Interviewer: What surface of the target does this binder cover?

Designer: The binder, an antibody Fv, covers a patch of helices and adjoining loops on an RNA-binding protein from Achromobacter. Every structure and binding outcome here comes from computation rather than experiment.

Interviewer: The target sequence is: MAALLINQVEDTTSDEEVRAFLVKYGFPAPDGVKRVPSEGDRPAVLVTFDGVTEPELQALLPRIHQMFWKNHTISALVMRAPIE

The starting antibody is: VH: QVQLVQSGAEVKKPGSSVKVSCKASGGSFSTSNINWVRQAPGQGLEWMGGIIVLIGSTNYAQKFQGRVTITADKSTSTAYMELSSLRSEDTAVYYCAREEILGPGSPQVMAVWGQGTTVTVSS VL: QSVLTQPPSASGTPGQRVTISCSGSSSNKSINYFNWYQQLPGTAPKLLIYDDNKRPSGVPDRFSGSKSGTSASLAISGLQSEDEADYYCAALDTSLNAWVFGGGIKLTVL

Here is the predicted structure of the unmutated complex.
């Protein structure tokens, strides 16, 4: 299971808006969206995709890399999904 | 100059299956999203489903869920759509379409279309 | 039953401006970024407008798109006889990850 950590996503941006954004740019529908606990001015979301490998998700990353979205230039990092 | 070339017309009996191919040339097939859209005689366009080729992820219109299977073969740059349990109302032209990003910051859109494959279902 | 509603036909004369409408439900906010397709008889659809109002390379600037809420419009100025075709609006339903099409509109050039 692979995940995207997307930085610069305001807490006021809904989970549905995050899902719509990713689908809009050709990603599969996310299986989970979680807010990353963080203080200060760097809010982020962790987005999980069942059945997607880390290399596969890395290959999709250019579709949203450094895009200006909801008043921020976002950045994204592929990682292994947390054990739950 | 991305091009999509589809397999030829088919005549099928009710209850059978059809598998239509869509061969891509030009551009990178493995990083593309391929969609299937049909059009019954005298009717409008109807989206059936699509595949993110890179990861093999499929999504289907609810109407076709359980009857349609979309696959891709990266080694031959070919996408396939198989529709099972055919009925007379499945008589249509079936198109494949490739999504493209046409400008900076723009979302993907079905920009390149195959020529269409006529499938006729009759007894 | 189309999520996007288009009138079945429209007409105009050469040189005129025609506006073709596409209405989505105001209650379905998952319908986003409209595209427009032209379909000549016996041919595959051709993309005219993407992302609400942008033209692909090779599409004349007399074709323009606009969006208002969950509805979209295609305007054709300087109407020509070769513009006689079927026109489809399309949008992405982001909640379903699904493309949706309007029912299409036959444009006749008189």
């Amino acid at each position: 299971m692979a995940a995207l950590l997307i930085n610069q996503v305001e807490d006021t941006t809904s989970d549905e808006e995050v899902r719509a954004f990713l689908v809009k740019y050709g990603f599969p529908a996310p299986d989970g969206v979680k807010r990353v606990p963080s203080e200060g001015d760097r809010p982020a979301v962790l987005v999980t995709f069942d059945g997607v490998t880390e290399p596969e998700l890395q290959a999709l990353l250019p579709r949203i890399h450094q895009m200006f979205w909801k008043n921020h230039t976002i950045s994204a990092l592929v990682m292994r999904a947390p054990i739950e | 100059q991305v091009q999509l070339v589809q397999s030829g017309a088919e005549v099928k009996k009710p209850g059978s299956s059809v598998k239509v191919s869509c061969k891509a040339s030009g551009g990178s097939f493995s990083t593309s999203n391929i969609n299937w859209v049909r059009q019954a005689p005298g009717q409008g366009l109807e989206w059936m489903g699509g595949i993110i080729v890179l990861i093999g992820s499929t999504n289907y219109a609810q109407k076709f869920q359980g009857r349609v299977t979309i696959t891709a073969d990266k080694s031959t740059s070919t996408a396939y759509m198989e529709l099972s349990s055919l009925r007379s109302e499945d008589t249509a032209v079936y198109y494949c379409a490739r999504e493209e990003i046409l400008g900076p910051g723009s979302p993907q859109v079905m920009a390149v279309w195959g020529q269409g494959t006529t499938v006729t279902v009759s007894s | 039953q189309s999520v996007l509603t288009q009138p079945p036909s429209a007409s105009g004369t050469p040189g005129q401006r025609v506006t073709i409408s596409c209405s989505g439900s105001s209650s379905n906010k998952s319908i986003n970024y409209f595209n427009w397709y032209q379909q000549l008889p016996g041919t595959a659809p051709k993309l005219l407008i993407y992302d609400d109002n942008k033209r692909p390379s090779g599409v004349p600037d007399r074709f323009s798109g606009s969006k208002s809420g969950t509805s979209a419009s295609l305007a054709i100025s300087g109407l020509q006889s070769e513009d006689e075709a079927d026109y489809y609006c399309a949008a992405l339903d982001t909640s379903l990850n699904a493309w949706v099409f309007g029912g299409g509109i036959k444009l006749t050039v008189l």

With each chain numbered sequentially, how do they meet?

Designer: Heavy-chain CDR-H2 lies against target Phe27, Pro28, Glu56, Ala59 and Leu60. CDR-H1 and CDR-H3 hydrogen-bond to target Arg63, and CDR-H3 also meets Lys24 and Tyr25. The light chain covers target Ala20, Val23 and Lys24.

Interviewer: Taking that as the parent sequence, how does heavy-chain I55F+Q108I fare?

Designer: It is predicted to be neutral, so the parent stays. In CDR-H2, Phe55 keeps isoleucine's contacts with target Pro28, Glu56 and Leu60 and adds Val52. In CDR-H3, Ile108 trades glutamine's hydrogen bond to target Arg63 for a backbone bond with Lys24 and packing against Tyr25 and Gly26. Heavy-chain Asn33 also loses its bond to Arg63, so gains and losses may cancel.

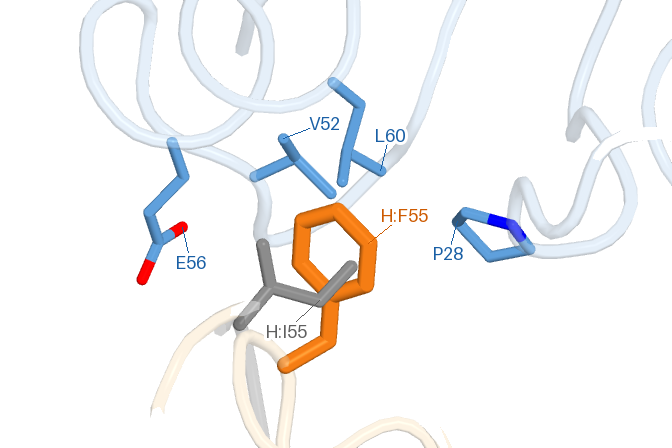
Heavy-chain I55F, with the old side chain gray, the new one orange, and target Pro28, Val52, Glu56 and Leu60 blue. In every panel, a dashed line is a polar contact in that particular model; the discussion ignores those that don't recur across predictions.

Interviewer: What about heavy-chain S32D + light-chain Y33R?

Designer: This mutant is predicted to diminish binding and is dropped. In the parent, Ser32 in CDR-H1 grazes target Arg63, and Tyr33 in CDR-L1 rests against target Lys24. Arginine might repel that lysine, but the mutant has no reliable structure, and neither replacement can be singled out.

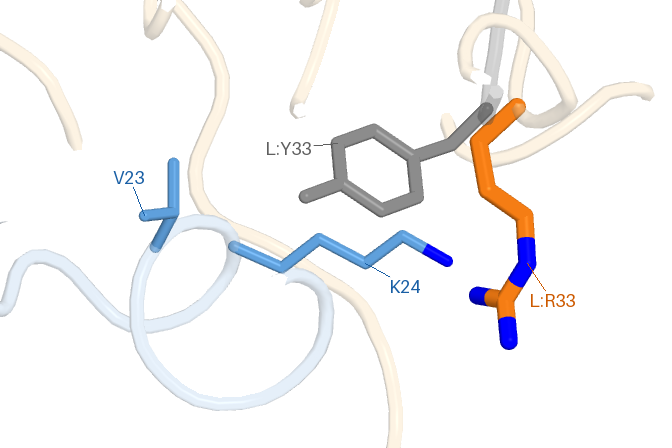
Light-chain Y33R beside target Val23 and Lys24.

Interviewer: And heavy-chain I55E+S106L?

Designer: It is expected to be a weaker binder and is set aside. Ile55 normally sits against target Pro28, Glu56 and Leu60, while Ser106 in CDR-H3 skims target Tyr25. The new contacts are uncertain. Glutamate may be poorly suited to nonpolar neighbours and another acid, though the leucine could also contribute.

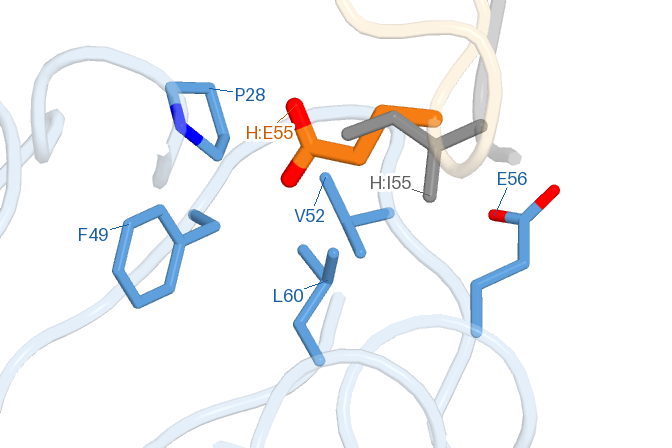
Heavy-chain I55E laid onto the parent's pose, with target Pro28, Phe49, Val52, Glu56 and Leu60.

Interviewer: What does heavy-chain I52Q do alone?

Designer: It is predicted to be deleterious, so Ile52 stays. This CDR-H2 residue nestles against target Phe27 and Pro28. The mutant cannot be placed with confidence, but a polar amide is plausibly a poor partner for those nonpolar rings.

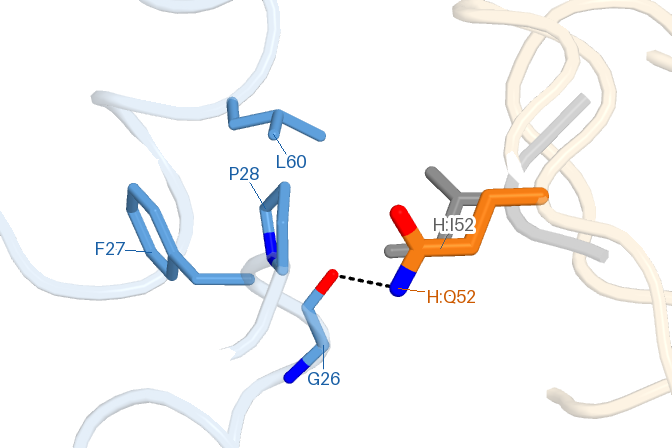
Heavy-chain I52Q with target Gly26, Phe27, Pro28 and Leu60.

Interviewer: How about light-chain Y33W?

Designer: By the score it is level with the parent sequence, which stands. Tryptophan lies against target Lys24 as tyrosine does, and light-chain Thr94 picks up target Val23. The larger ring seems to fit without adding much.

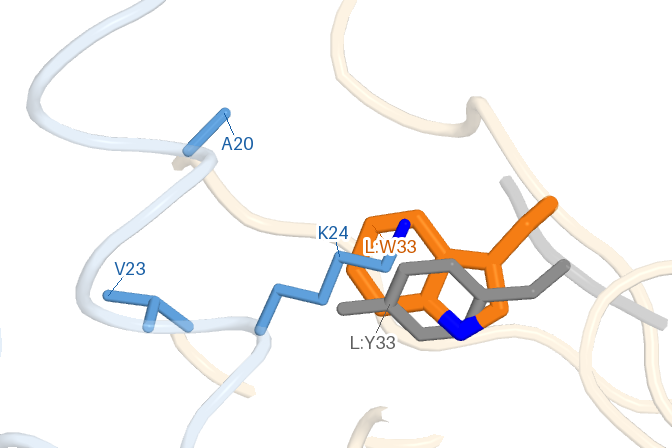
Light-chain Y33W near target Ala20, Val23 and Lys24.

Interviewer: What comes of heavy-chain L54V+S57K, both in CDR-H2?

Designer: The pair is predicted to boost binding, and this mutant becomes the parent sequence. Ser57 only brushes target Pro28, whereas Lys57 lies along Pro28 and Val52 and hydrogen-bonds to the Asp50 backbone. Position 54 shifts from target Ala59 and Leu60 to Glu56 and Leu60. Heavy-chain Ile52 also gains target Leu60, and heavy-chain Ile101 gains target Arg63. Lysine's long hydrocarbon stem and amine tip appear to suit this spot, but the credit belongs to the pair.

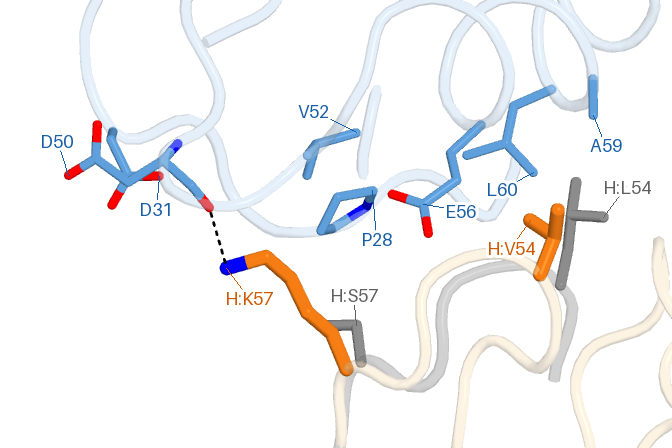
Heavy-chain L54V+S57K among target Pro28, Asp50, Val52, Glu56, Ala59 and Leu60.

Interviewer: And light-chain N32D, in CDR-L1?

Designer: That replacement is predicted to be beneficial and is carried forward. Asparagine hardly reaches target Lys24, while aspartate, similar in size but negatively charged, forms a salt bridge with it. That pairing probably explains the gain.

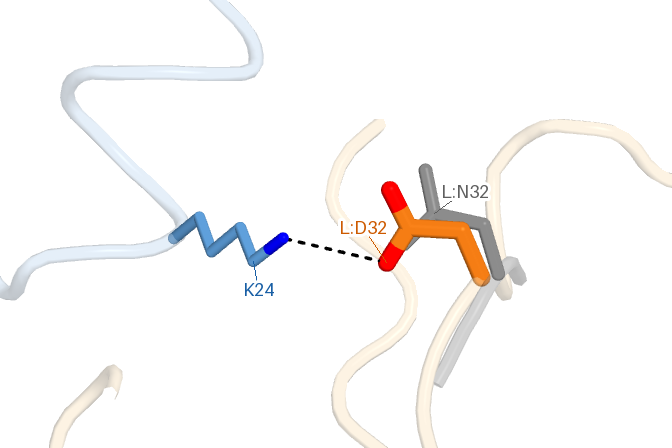
Light-chain N32D next to target Lys24.

Interviewer: Where does heavy-chain Q108M land?

Designer: Predicted binding is about unchanged, so it is not adopted. In this parent, Gln108 leans on target Tyr25. Methionine keeps that contact, touches Arg63 and makes a backbone hydrogen bond with Lys24. Light-chain Thr94 loses target Val23, perhaps offsetting those additions.

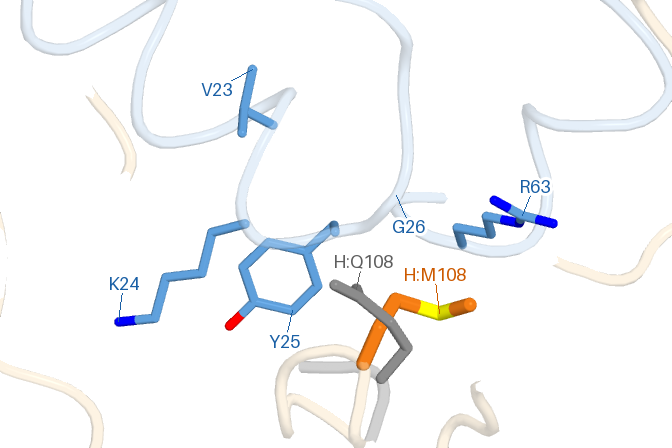
Heavy-chain Q108M with target Val23, Lys24, Tyr25, Gly26 and Arg63.

Interviewer: What happens with heavy-chain I55Y + light-chain L92M?

Designer: The mutant is far inferior by the score and is discarded. Tyr55 leaves target Glu56 for Gly51 and bonds to the Asp50 backbone, while heavy-chain Lys57 loses both its own bond there and its contact with Pro28. In CDR-L3, Leu92 covers target Val23 and Lys24, but methionine scarcely meets Val23. Displacing Lys57, loosening the light chain's packing, or both could be responsible.

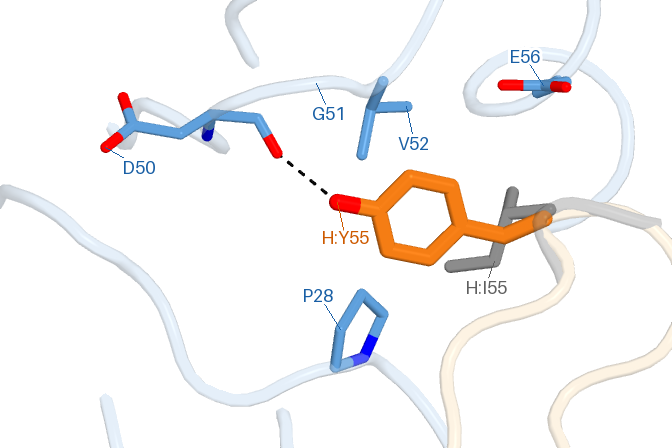
Heavy-chain I55Y with target Pro28, Asp50, Gly51, Val52 and Glu56.

Interviewer: What about heavy-chain I55T?

Designer: This is expected to be a stronger binder, and it becomes the parent sequence. Isoleucine presses against target Pro28, Val52 and Glu56, whereas threonine only skims those and Leu60. The contacts do not explain the gain. Possibly a smaller, more polar residue sits more easily near the acidic Glu56.

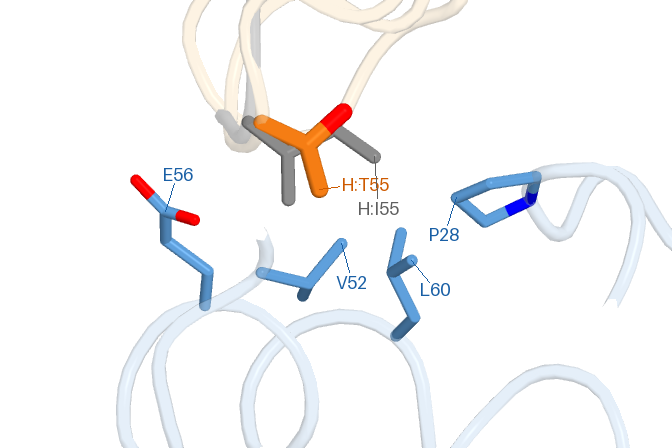
Heavy-chain I55T beside target Pro28, Val52, Glu56 and Leu60.

Interviewer: How does heavy-chain Q108M + light-chain D32E compare?

Designer: It is superior by the score, and both replacements are kept. Gln108 here rests on target Arg63, while Met108 lies against Tyr25 and Gly26 and bonds backbone to backbone with Lys24. Glu32 preserves aspartate's salt bridge to that lysine. Since Q108M alone is neutral in an earlier parent, the longer acid or the combination may matter, but neither replacement is isolated in this background.

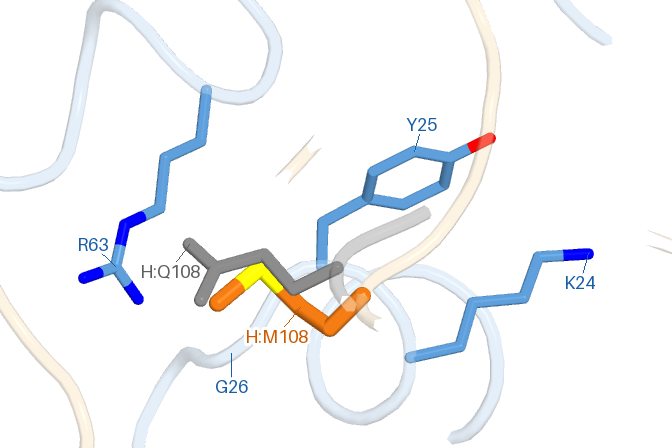
Heavy-chain Q108M among target Lys24, Tyr25, Gly26 and Arg63.

Interviewer: And light-chain N97T, in CDR-L3?

Designer: It is predicted to be neutral, so Asn97 remains. Both side chains touch target Val23, which suggests that the contact does not depend on the amide.

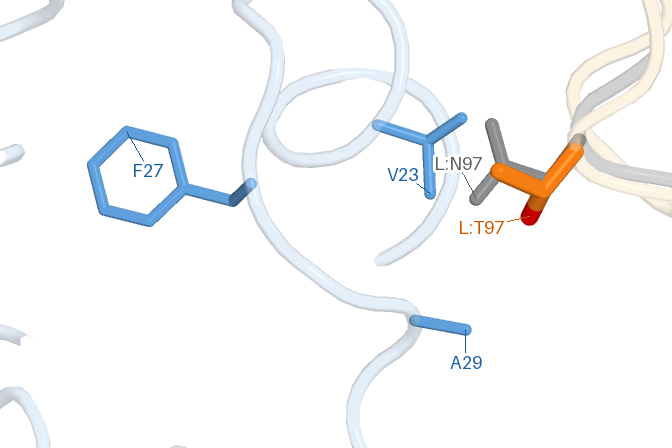
Light-chain N97T near target Val23, Phe27 and Ala29.

Interviewer: What does light-chain E32Y do?

Designer: Binding is expected to stay about the same, and the parent keeps Glu32. Tyrosine gives up the salt bridge and lies against target Ala20 and Lys24. Packing by the ring may make up for the lost charge pair.

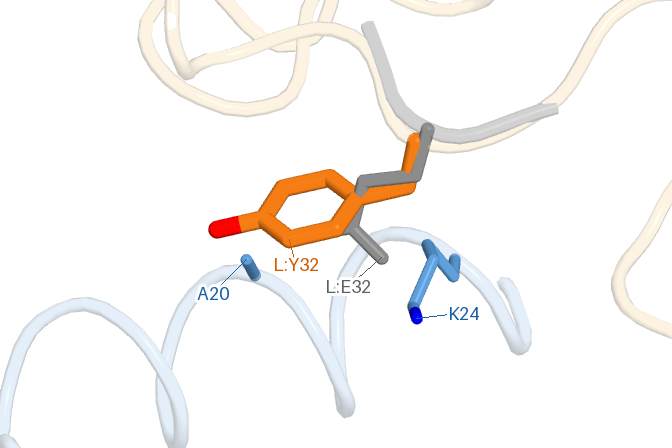
Light-chain E32Y with target Ala20 and Lys24.

Interviewer: How about heavy-chain V54R+I101D?

Designer: Together they are predicted to diminish binding sharply, and neither is kept. Arg54 retains valine's contacts with target Glu56 and Ala59 but loses Leu60. In CDR-H3, Ile101 lies against target Arg63, whereas aspartate finds no stable partner despite its complementary charge. Heavy-chain Met108 also loses target Gly26. Lost nonpolar packing is a likely cause, though each replacement's share is unknown.

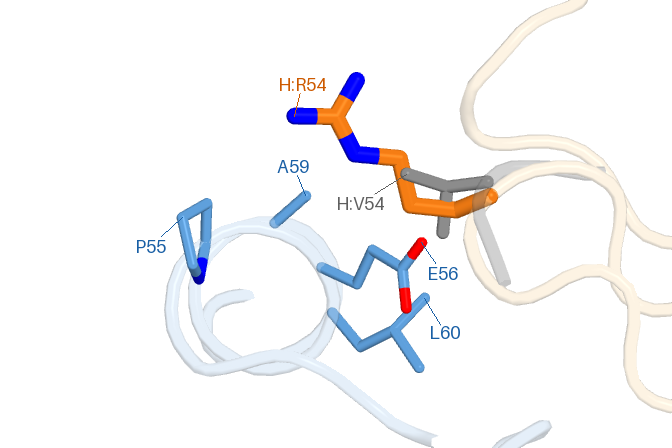
Heavy-chain V54R beside target Pro55, Glu56, Ala59 and Leu60.

Interviewer: And light-chain Y33S+N97D?

Designer: The mutant roughly ties with the parent sequence by the score and does not replace it. Ser33 loses tyrosine's hold on target Lys24, while Asp97 touches target Val23 as asparagine does. Among other shifts, target Tyr25 gains heavy-chain Ile101 and loses heavy-chain Pro107. The ring at light-chain position 33 seems dispensable, at least in this pairing.

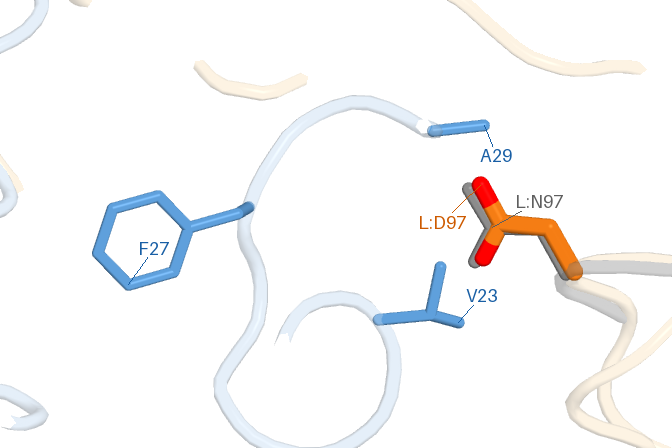
Light-chain N97D with target Val23, Phe27 and Ala29.

Interviewer: Which design ranks highest overall?

Designer: The one carrying heavy-chain L54V+I55T+S57K+Q108M and light-chain N32E. It is expected to be a far stronger binder than the start, and its interface is modelled with confidence.

Its sequence is: VH: QVQLVQSGAEVKKPGSSVKVSCKASGGSFSTSNINWVRQAPGQGLEWMGGIIVVTGKTNYAQKFQGRVTITADKSTSTAYMELSSLRSEDTAVYYCAREEILGPGSPMVMAVWGQGTTVTVSS VL: QSVLTQPPSASGTPGQRVTISCSGSSSNKSIEYFNWYQQLPGTAPKLLIYDDNKRPSGVPDRFSGSKSGTSASLAISGLQSEDEADYYCAALDTSLNAWVFGGGIKLTVL

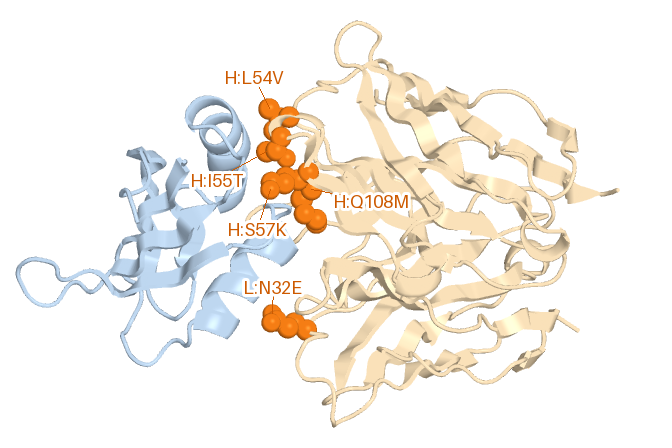
The whole final complex, with the target pale blue, the binder pale orange and the side chains that differ from the start as orange spheres.

Interviewer: So what does this target want from a binder?

Designer: In heavy-chain CDR-H2, the predictions favor nonpolar Ile52 and Val54 over the patch formed by target Phe27, Pro28 and Leu60, a small Thr55, and Lys57 reaching the target's Asp50 backbone. Target Arg63 takes hydrogen bonds from heavy-chain Thr31 and Asn33 and packing from Ile101. Heavy-chain Gly105, Pro107 and Met108 hold the target stretch from Lys24 to Gly26 through backbone bonds and packing.

On the light chain, they favor a residue at 32 that engages target Lys24, with glutamate and tyrosine serving about equally, and keeping Leu92 against target Val23. Light-chain positions 33 and 97 look more tolerant.

They argue against glutamine at heavy-chain 52. Less certainly, because the evidence comes from paired replacements, they also disfavor arginine at light-chain 33, tyrosine at heavy-chain 55 alongside Lys57, and charged residues in place of the packing side chains at heavy-chain 54, 55 and 101.